Side-chain changes in a minibinder directed at a DUF7455 domain-containing protein

The target was a DUF7455 domain-containing protein from Actinomycetes, possibly a single domain of it, with the sequence: MNSTLTPPPETVAPPAADERCDRCNAAGKLRITLVSGSELVFCGHHANKYAEDLVKITERFATEPDFSWRGADLMAN

The starting design was a 73-residue minibinder: GPRFRLLRRRYTEAEMVKIFIDFLDMVDENPSREDLEEFLEDVEEIFREQGSQFSPKFREAILEIMRSKIAAA

Modelled complex:
Amino acid sequence: MNSTLTPPPETVAPPAADERCDRCNAAGKLRITLVSGSELVFCGHHANKYAEDLVKITERFATEPDFSWRGADLMAN
Amino acid sequence: GPRFRLLRRRYTEAEMVKIFIDFLDMVDENPSREDLEEFLEDVEEIFREQGSQFSPKFREAILEIMRSKIAAA
């Protein structure tokens, strides 16, 4: 019922409060999951900077609720 | 050219994405086409030597993007 406490299995969750951007160490805003299940985390800046290219390799993603990722519209889920 | 270095370990998908992002940053920094082509050759060699551990969708997407960026350079 409260999805913020326990994300469902086999889905990606938003970055945790202590997770950092893989590119710059700022607070994570986006988590992507690749086909293998591997994950990367990006801050808002890098998430949007690479959005057009990241969507082409992203299997699933999750964002913090207050972050609007450019890539979400491109993936057309 | 291809690096005939030993395969010291398998590259993970996350590591390949980090390499890919290094390429994207290079594209934004006014690169020579030759530098981009060398980068692509290195990635192609990794996929040739150990690419069966990556999904075809992942490999094809990475290469397609890199080739497209080079063609536009």

The site on the target combined hydrophobic residues (L34, L40, F42, Y50, I57) with charged and polar ones (D22, R23, S36, S38, K49, D53, K56, E59). The binder met it with its first helix, from E13 to D25, and its third, including F58, I62, I65 and K69. All structures were modeled, so every effect on binding is a prediction rather than a measurement. Each step mutated the running best, which was replaced only when a variant improved on it.

In step 1, swapping V17→A and L24→I into the starting design left predicted binding about the same. Isoleucine kept the leucine's contacts with target Y50 and D53, while alanine only grazed target L34, L40 and I57, against which valine had rested. Neither mutation was kept.

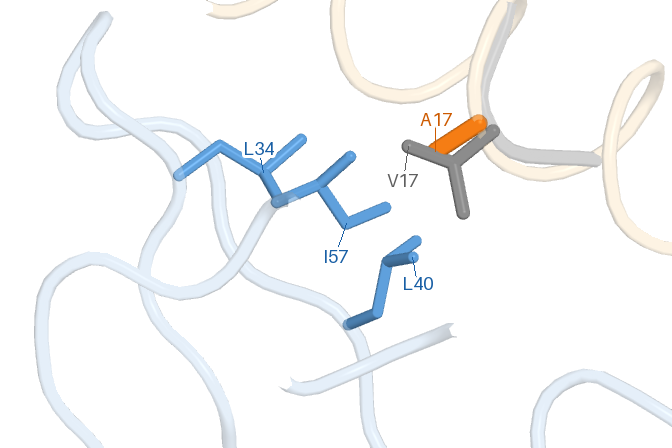
Binder V17→A beside target L34, L40 and I57, with the old side chain gray, the new one orange and target residues blue. The close-ups each come from a single predicted structure, whose polar contacts are dashed; the text follows the consensus of the predictions, so the two can differ.

In step 2, when A14→W and F20→H were made, the binder was predicted to bind far worse. Tryptophan reached target D22 as well as L40, but histidine gave up the phenylalanine's packing against target D53 and I57. Binder V17 also lost target L34, and binder K18 lost target L40. Either added bulk or a more polar ring could have disturbed the first helix.

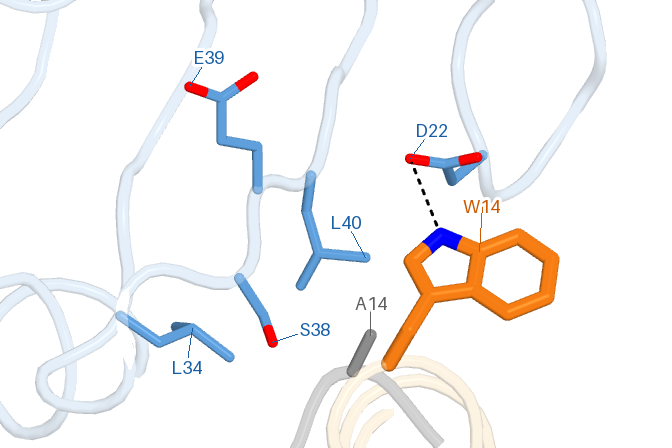
Binder A14→W with target D22, L34, S38, E39 and L40.

Following L24→N and A61→M in step 3, the binder was expected to bind less tightly. Leucine had lain against target Y50 and D53, whereas asparagine only brushed D53. On the third helix, methionine made firmer contact with target K56 than alanine had, but this apparently did not offset the lost hydrophobic packing.

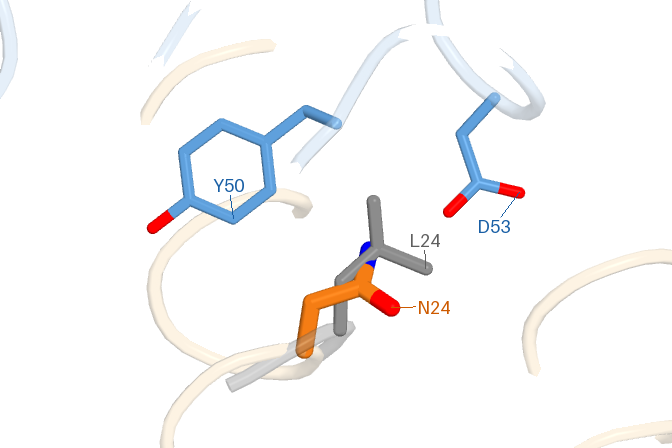
Binder L24→N with target Y50 and D53.

Carrying E13→F and D28→E, the step 4 binder was computed to bind far worse than the running best. It could not be placed reliably on the target, so its contacts were unknown. Binder E13 had touched target L34 and hydrogen-bonded to the side chain and backbone of target S36, bonds that a phenyl ring cannot make. Binder D28 had scarcely reached target K49, making position 13 the likelier cause.

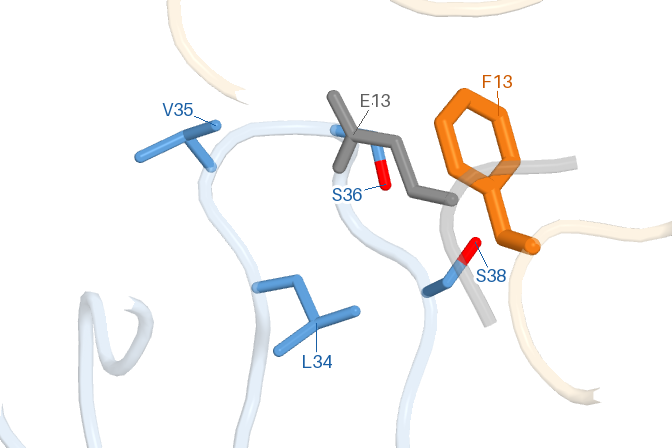
Binder E13→F with target L34, V35, S36 and S38.

In step 5, introducing I21→L and D28→E boosted predicted binding. Leucine, like isoleucine, sat against target R23, F42 and Y50, but added a backbone hydrogen bond with R23. Binder E28 made no lasting contact, and binder K18 lost target L40. Leucine branches farther from the backbone and favors helices, so it may have seated the first helix better, although neither mutation was tested alone. Both were carried forward.

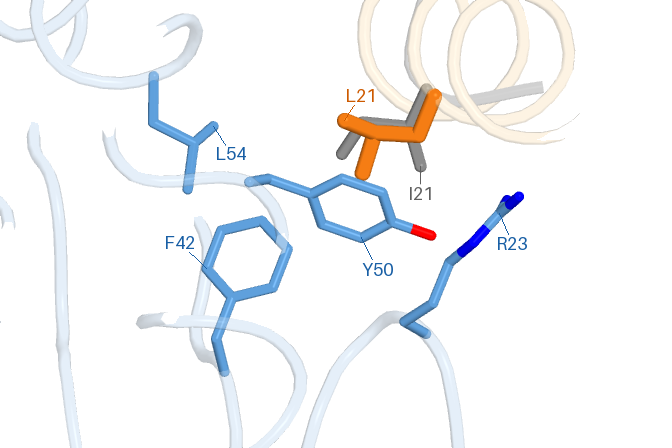
Binder I21→L with target R23, F42, Y50 and L54.

When F20→Y and the reversion L21→I were made in step 6, modeled binding was far worse. Phenylalanine had by now packed against target D53 alone; tyrosine added target I57 and a hydrogen bond to the D53 backbone. Isoleucine lost target F42 and the backbone bond with target R23. Those losses, or the cost of accommodating a hydroxyl, may have outweighed the gains.

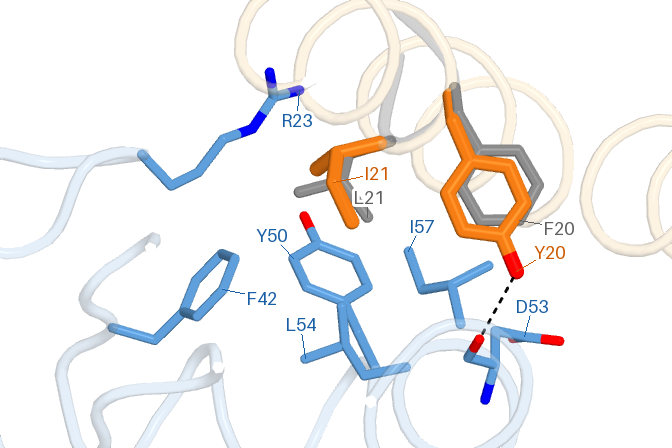
Binder L21→I and F20→Y with target R23, F42, Y50, D53 and I57.

Following V17→A and L21→I in step 7, the binder was predicted to hold the target less tightly. Alanine loosened the contact with target L40 and I57, and isoleucine again lacked the backbone bond with target R23. New contacts from binder E13, K18 and S55 to target S36, L40 and V35, respectively, did not compensate. Because V17→A had been tolerated in step 1, the result suggested a preference for leucine at position 21.

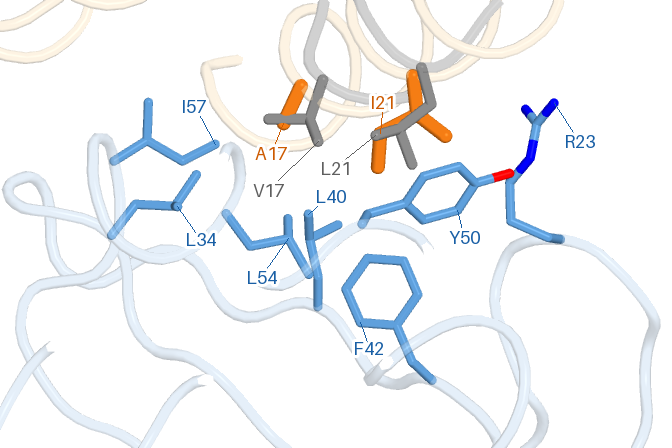
Binder L21→I and V17→A with target R23, L34, L40, F42, Y50 and I57.

With K18→H and K57→R, the step 8 binder was expected to bind much like the running best. Histidine kept the lysine's contact with target D22, reached target R23 and L40, and hydrogen-bonded to R23. Arginine preserved the third helix's salt bridge to target E59. The contacts did not explain the lack of benefit, and neither mutation was retained.

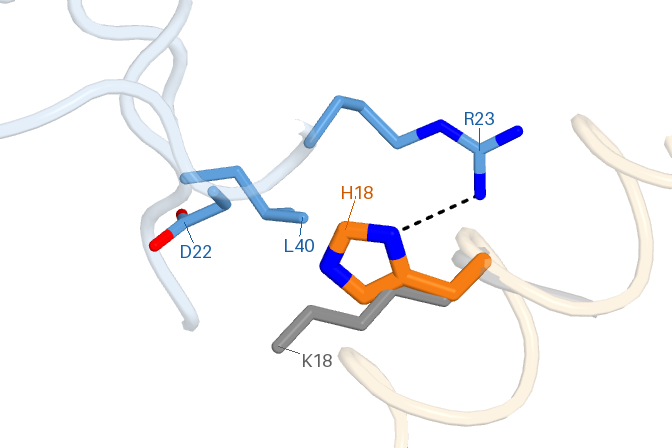
Binder K18→H with target D22, R23 and L40.

In step 9, placing D25→Y and I65→N in the running best severely impaired computed binding. Binder D25 had formed salt bridges with target R23 and K49 and had both packed against and hydrogen-bonded to target Y50; tyrosine merely skimmed R23 and Y50. Asparagine stayed against target K56 and added a hydrogen bond to target D53, while binder E28 paired with target K49. Removing a carboxylate from between two positive groups was probably the main cost.

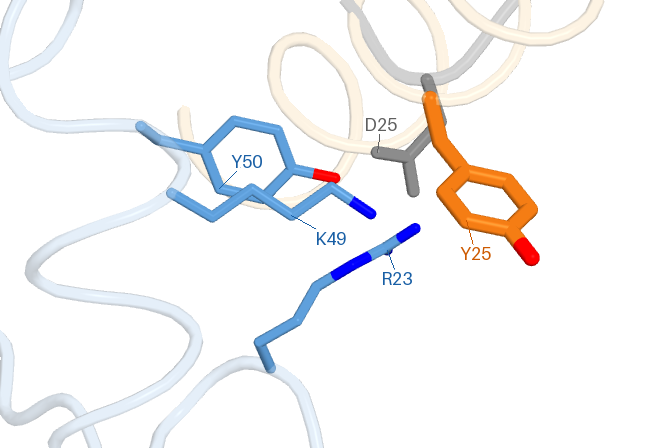
Binder D25→Y with target R23, K49 and Y50.

Once L21→E and I62→W were made in step 10, the binder was predicted to bind far worse. Glutamate still lay against target R23, F42 and Y50 and formed a salt bridge with R23, but it lost the backbone bond and brought negative charge close to target D22. Tryptophan pressed on target I57, which isoleucine had hardly reached, while binder V17 lost that residue and binder F20 lost target D53. Repulsion, partial burial of a charge and crowding were all plausible causes.

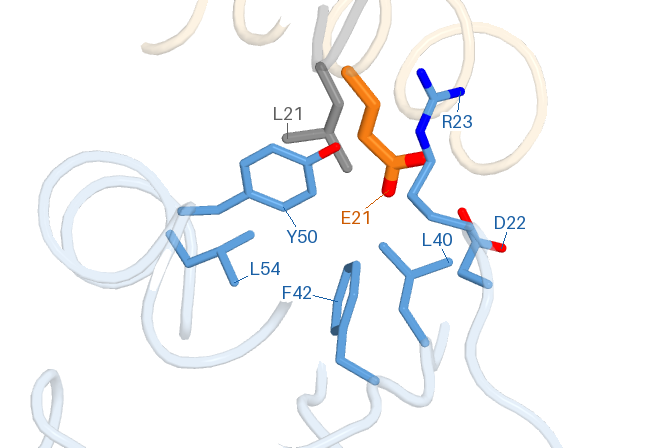
Binder L21→E with target D22, R23, L40, F42 and Y50.

After E13→W and D25→Q in step 11, expected binding was far weaker, and no dependable bound arrangement emerged. Binder E13 had hydrogen-bonded to target S36 and S38, and binder D25 had bridged target R23 and K49. Losing both carboxylates may have released both ends of the first helix's contact surface.

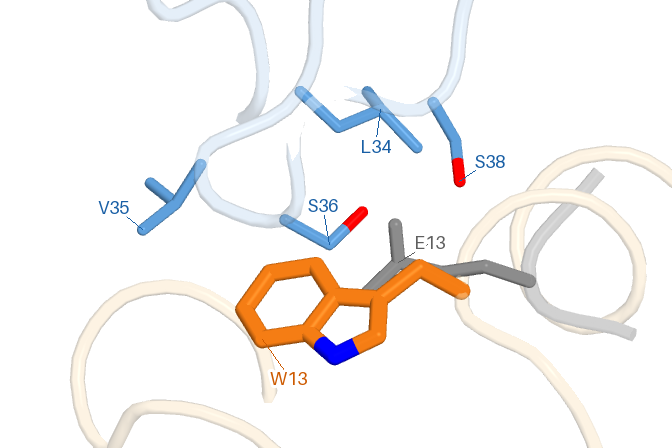
Binder E13→W with target L34, V35, S36 and S38.

Carrying L7→P and K69→Y, the step 12 binder was computed to bind better than the running best. On the third helix, tyrosine replaced the lysine's salt bridge to target D53 with a hydrogen bond and packing against the same residue. Position 7, in a binder loop, had no stable target contact before or after. The ring may have offered a broader, less flexible contact than lysine, though an indirect effect of proline could not be excluded. Both mutations were carried forward.

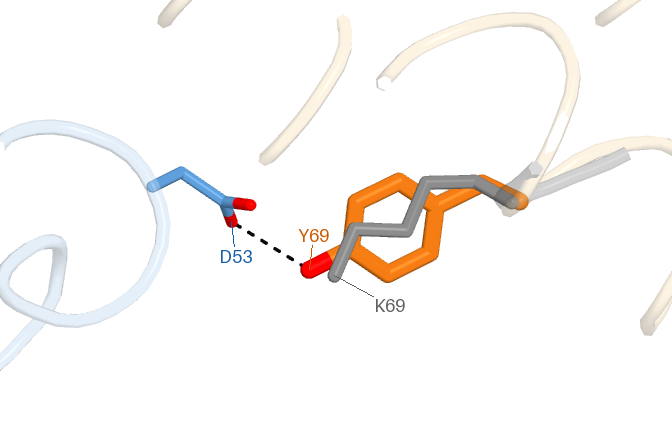
Binder K69→Y with target D53.

In step 13, swapping in L21→Q and L24→G weakened predicted binding. Glutamine remained against target R23 and Y50 but lost F42 and the backbone bond, and glycine gave up target Y50 and D53. Binder D25 also stopped packing against target Y50. Despite new contacts around target K56 and I57, the target's aromatic patch seemed to be better served by two leucines, and glycine may also have destabilized the helix.

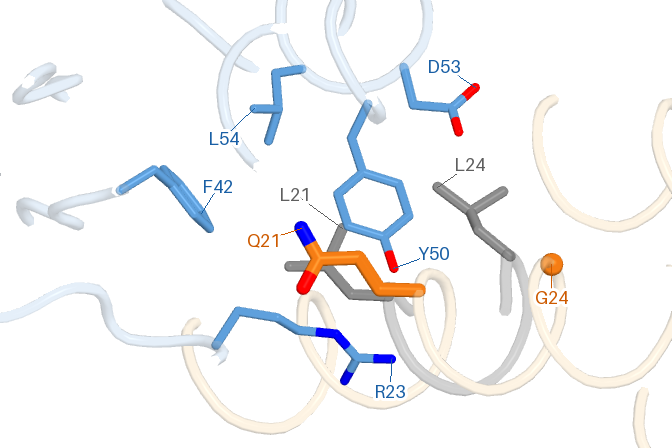
Binder L21→Q and L24→G with target R23, F42, Y50, D53 and L54.

When V17→Y and L21→Y were made in step 14, modeled binding was far worse, and the binder's placement became uncertain. Valine had fitted against target L40 and I57, and leucine against target R23, F42 and Y50. Two large rings, one helical turn apart, probably exceeded the room available there.

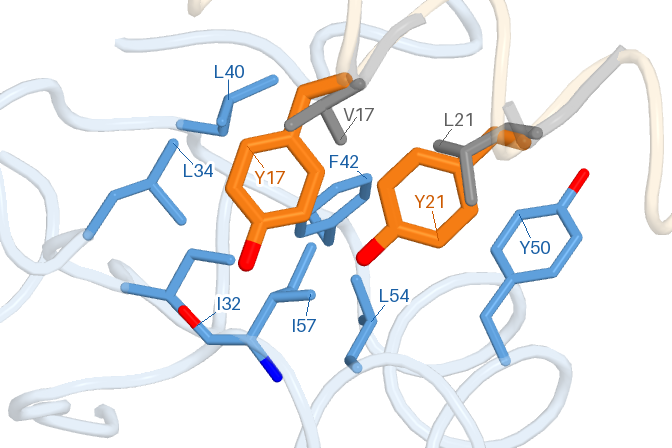
Binder L21→Y and V17→Y, laid onto the earlier design's pose, with target L34, L40, F42, Y50 and I57.

Following D25→G and K57→E in step 15, the binder was expected to bind far less tightly. Glycine lost the salt bridges to target R23 and K49 and the hydrogen bond to target Y50. Glutamate lost the lysine's salt bridge to target E59 and only brushed target V35. Both mutations removed complementary charges, so either could have contributed.

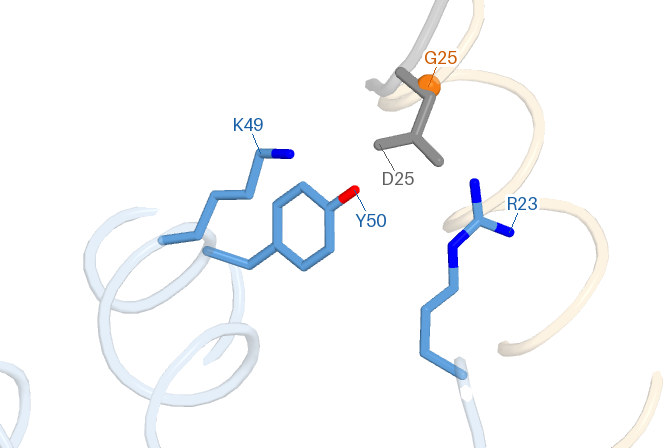
Binder D25→G with target R23, K49 and Y50.

Bearing E13→D and D22→K, the step 16 binder was predicted to bind far worse than the running best. Aspartate kept the contacts with target L34 and S36 and added a hydrogen bond to target S38. Lysine abolished the salt bridge from binder D22 to target R23, and binder L21 lost both its packing and its backbone bond with that arginine. Charge reversal beside target R23 was the likelier cause, although it was not isolated.

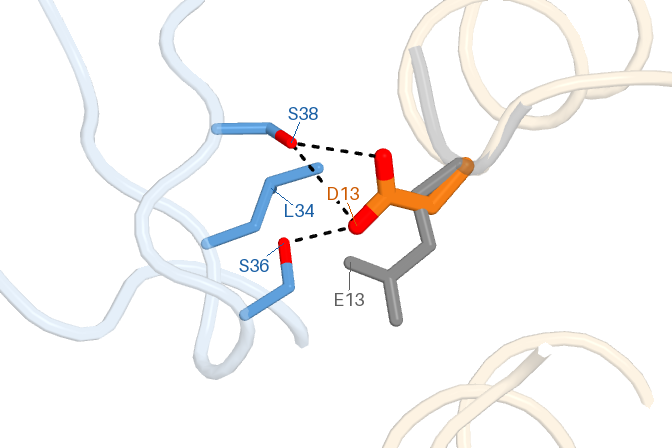
Binder E13→D with target L34, S36 and S38.

The best design overall came from step 12, carried L7→P, I21→L, D28→E and K69→Y, and was predicted to bind far better than the start, with a confidently modeled interface. Its sequence was: GPRFRLPRRRYTEAEMVKIFLDFLDMVEENPSREDLEEFLEDVEEIFREQGSQFSPKFREAILEIMRSYIAAA

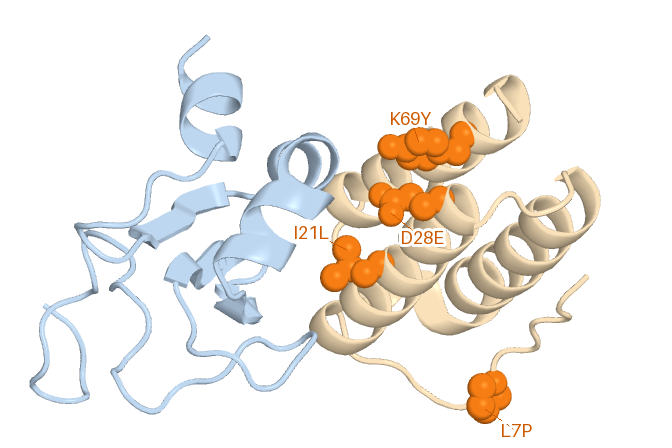
The whole final complex, with the target pale blue, the binder pale orange and side chains that differ from the start as orange spheres.

Because the mutations came in pairs, preferences at single positions remained inferences. The predictions favored a first helix with a hydrophobic center of moderate size: binder L21 against target R23, F42 and Y50, leucine or isoleucine at 24 against target Y50 and D53, phenylalanine at 20, and small residues at 14 and 17 facing target L40. Around it they favored acidic side chains, with binder D25 between target R23 and K49, binder D22 paired with target R23, and binder E13 hydrogen-bonded to target S36. On the third helix, they favored tyrosine at 69 against target D53 and lysine or arginine at 57 opposite target E59. They disfavored variants with large aromatics at binder positions 13, 14, 17, 21 or 62, polar residues or glycine in the hydrophobic center, or no negative charge at 22 or 25, even when those variants gained contacts elsewhere.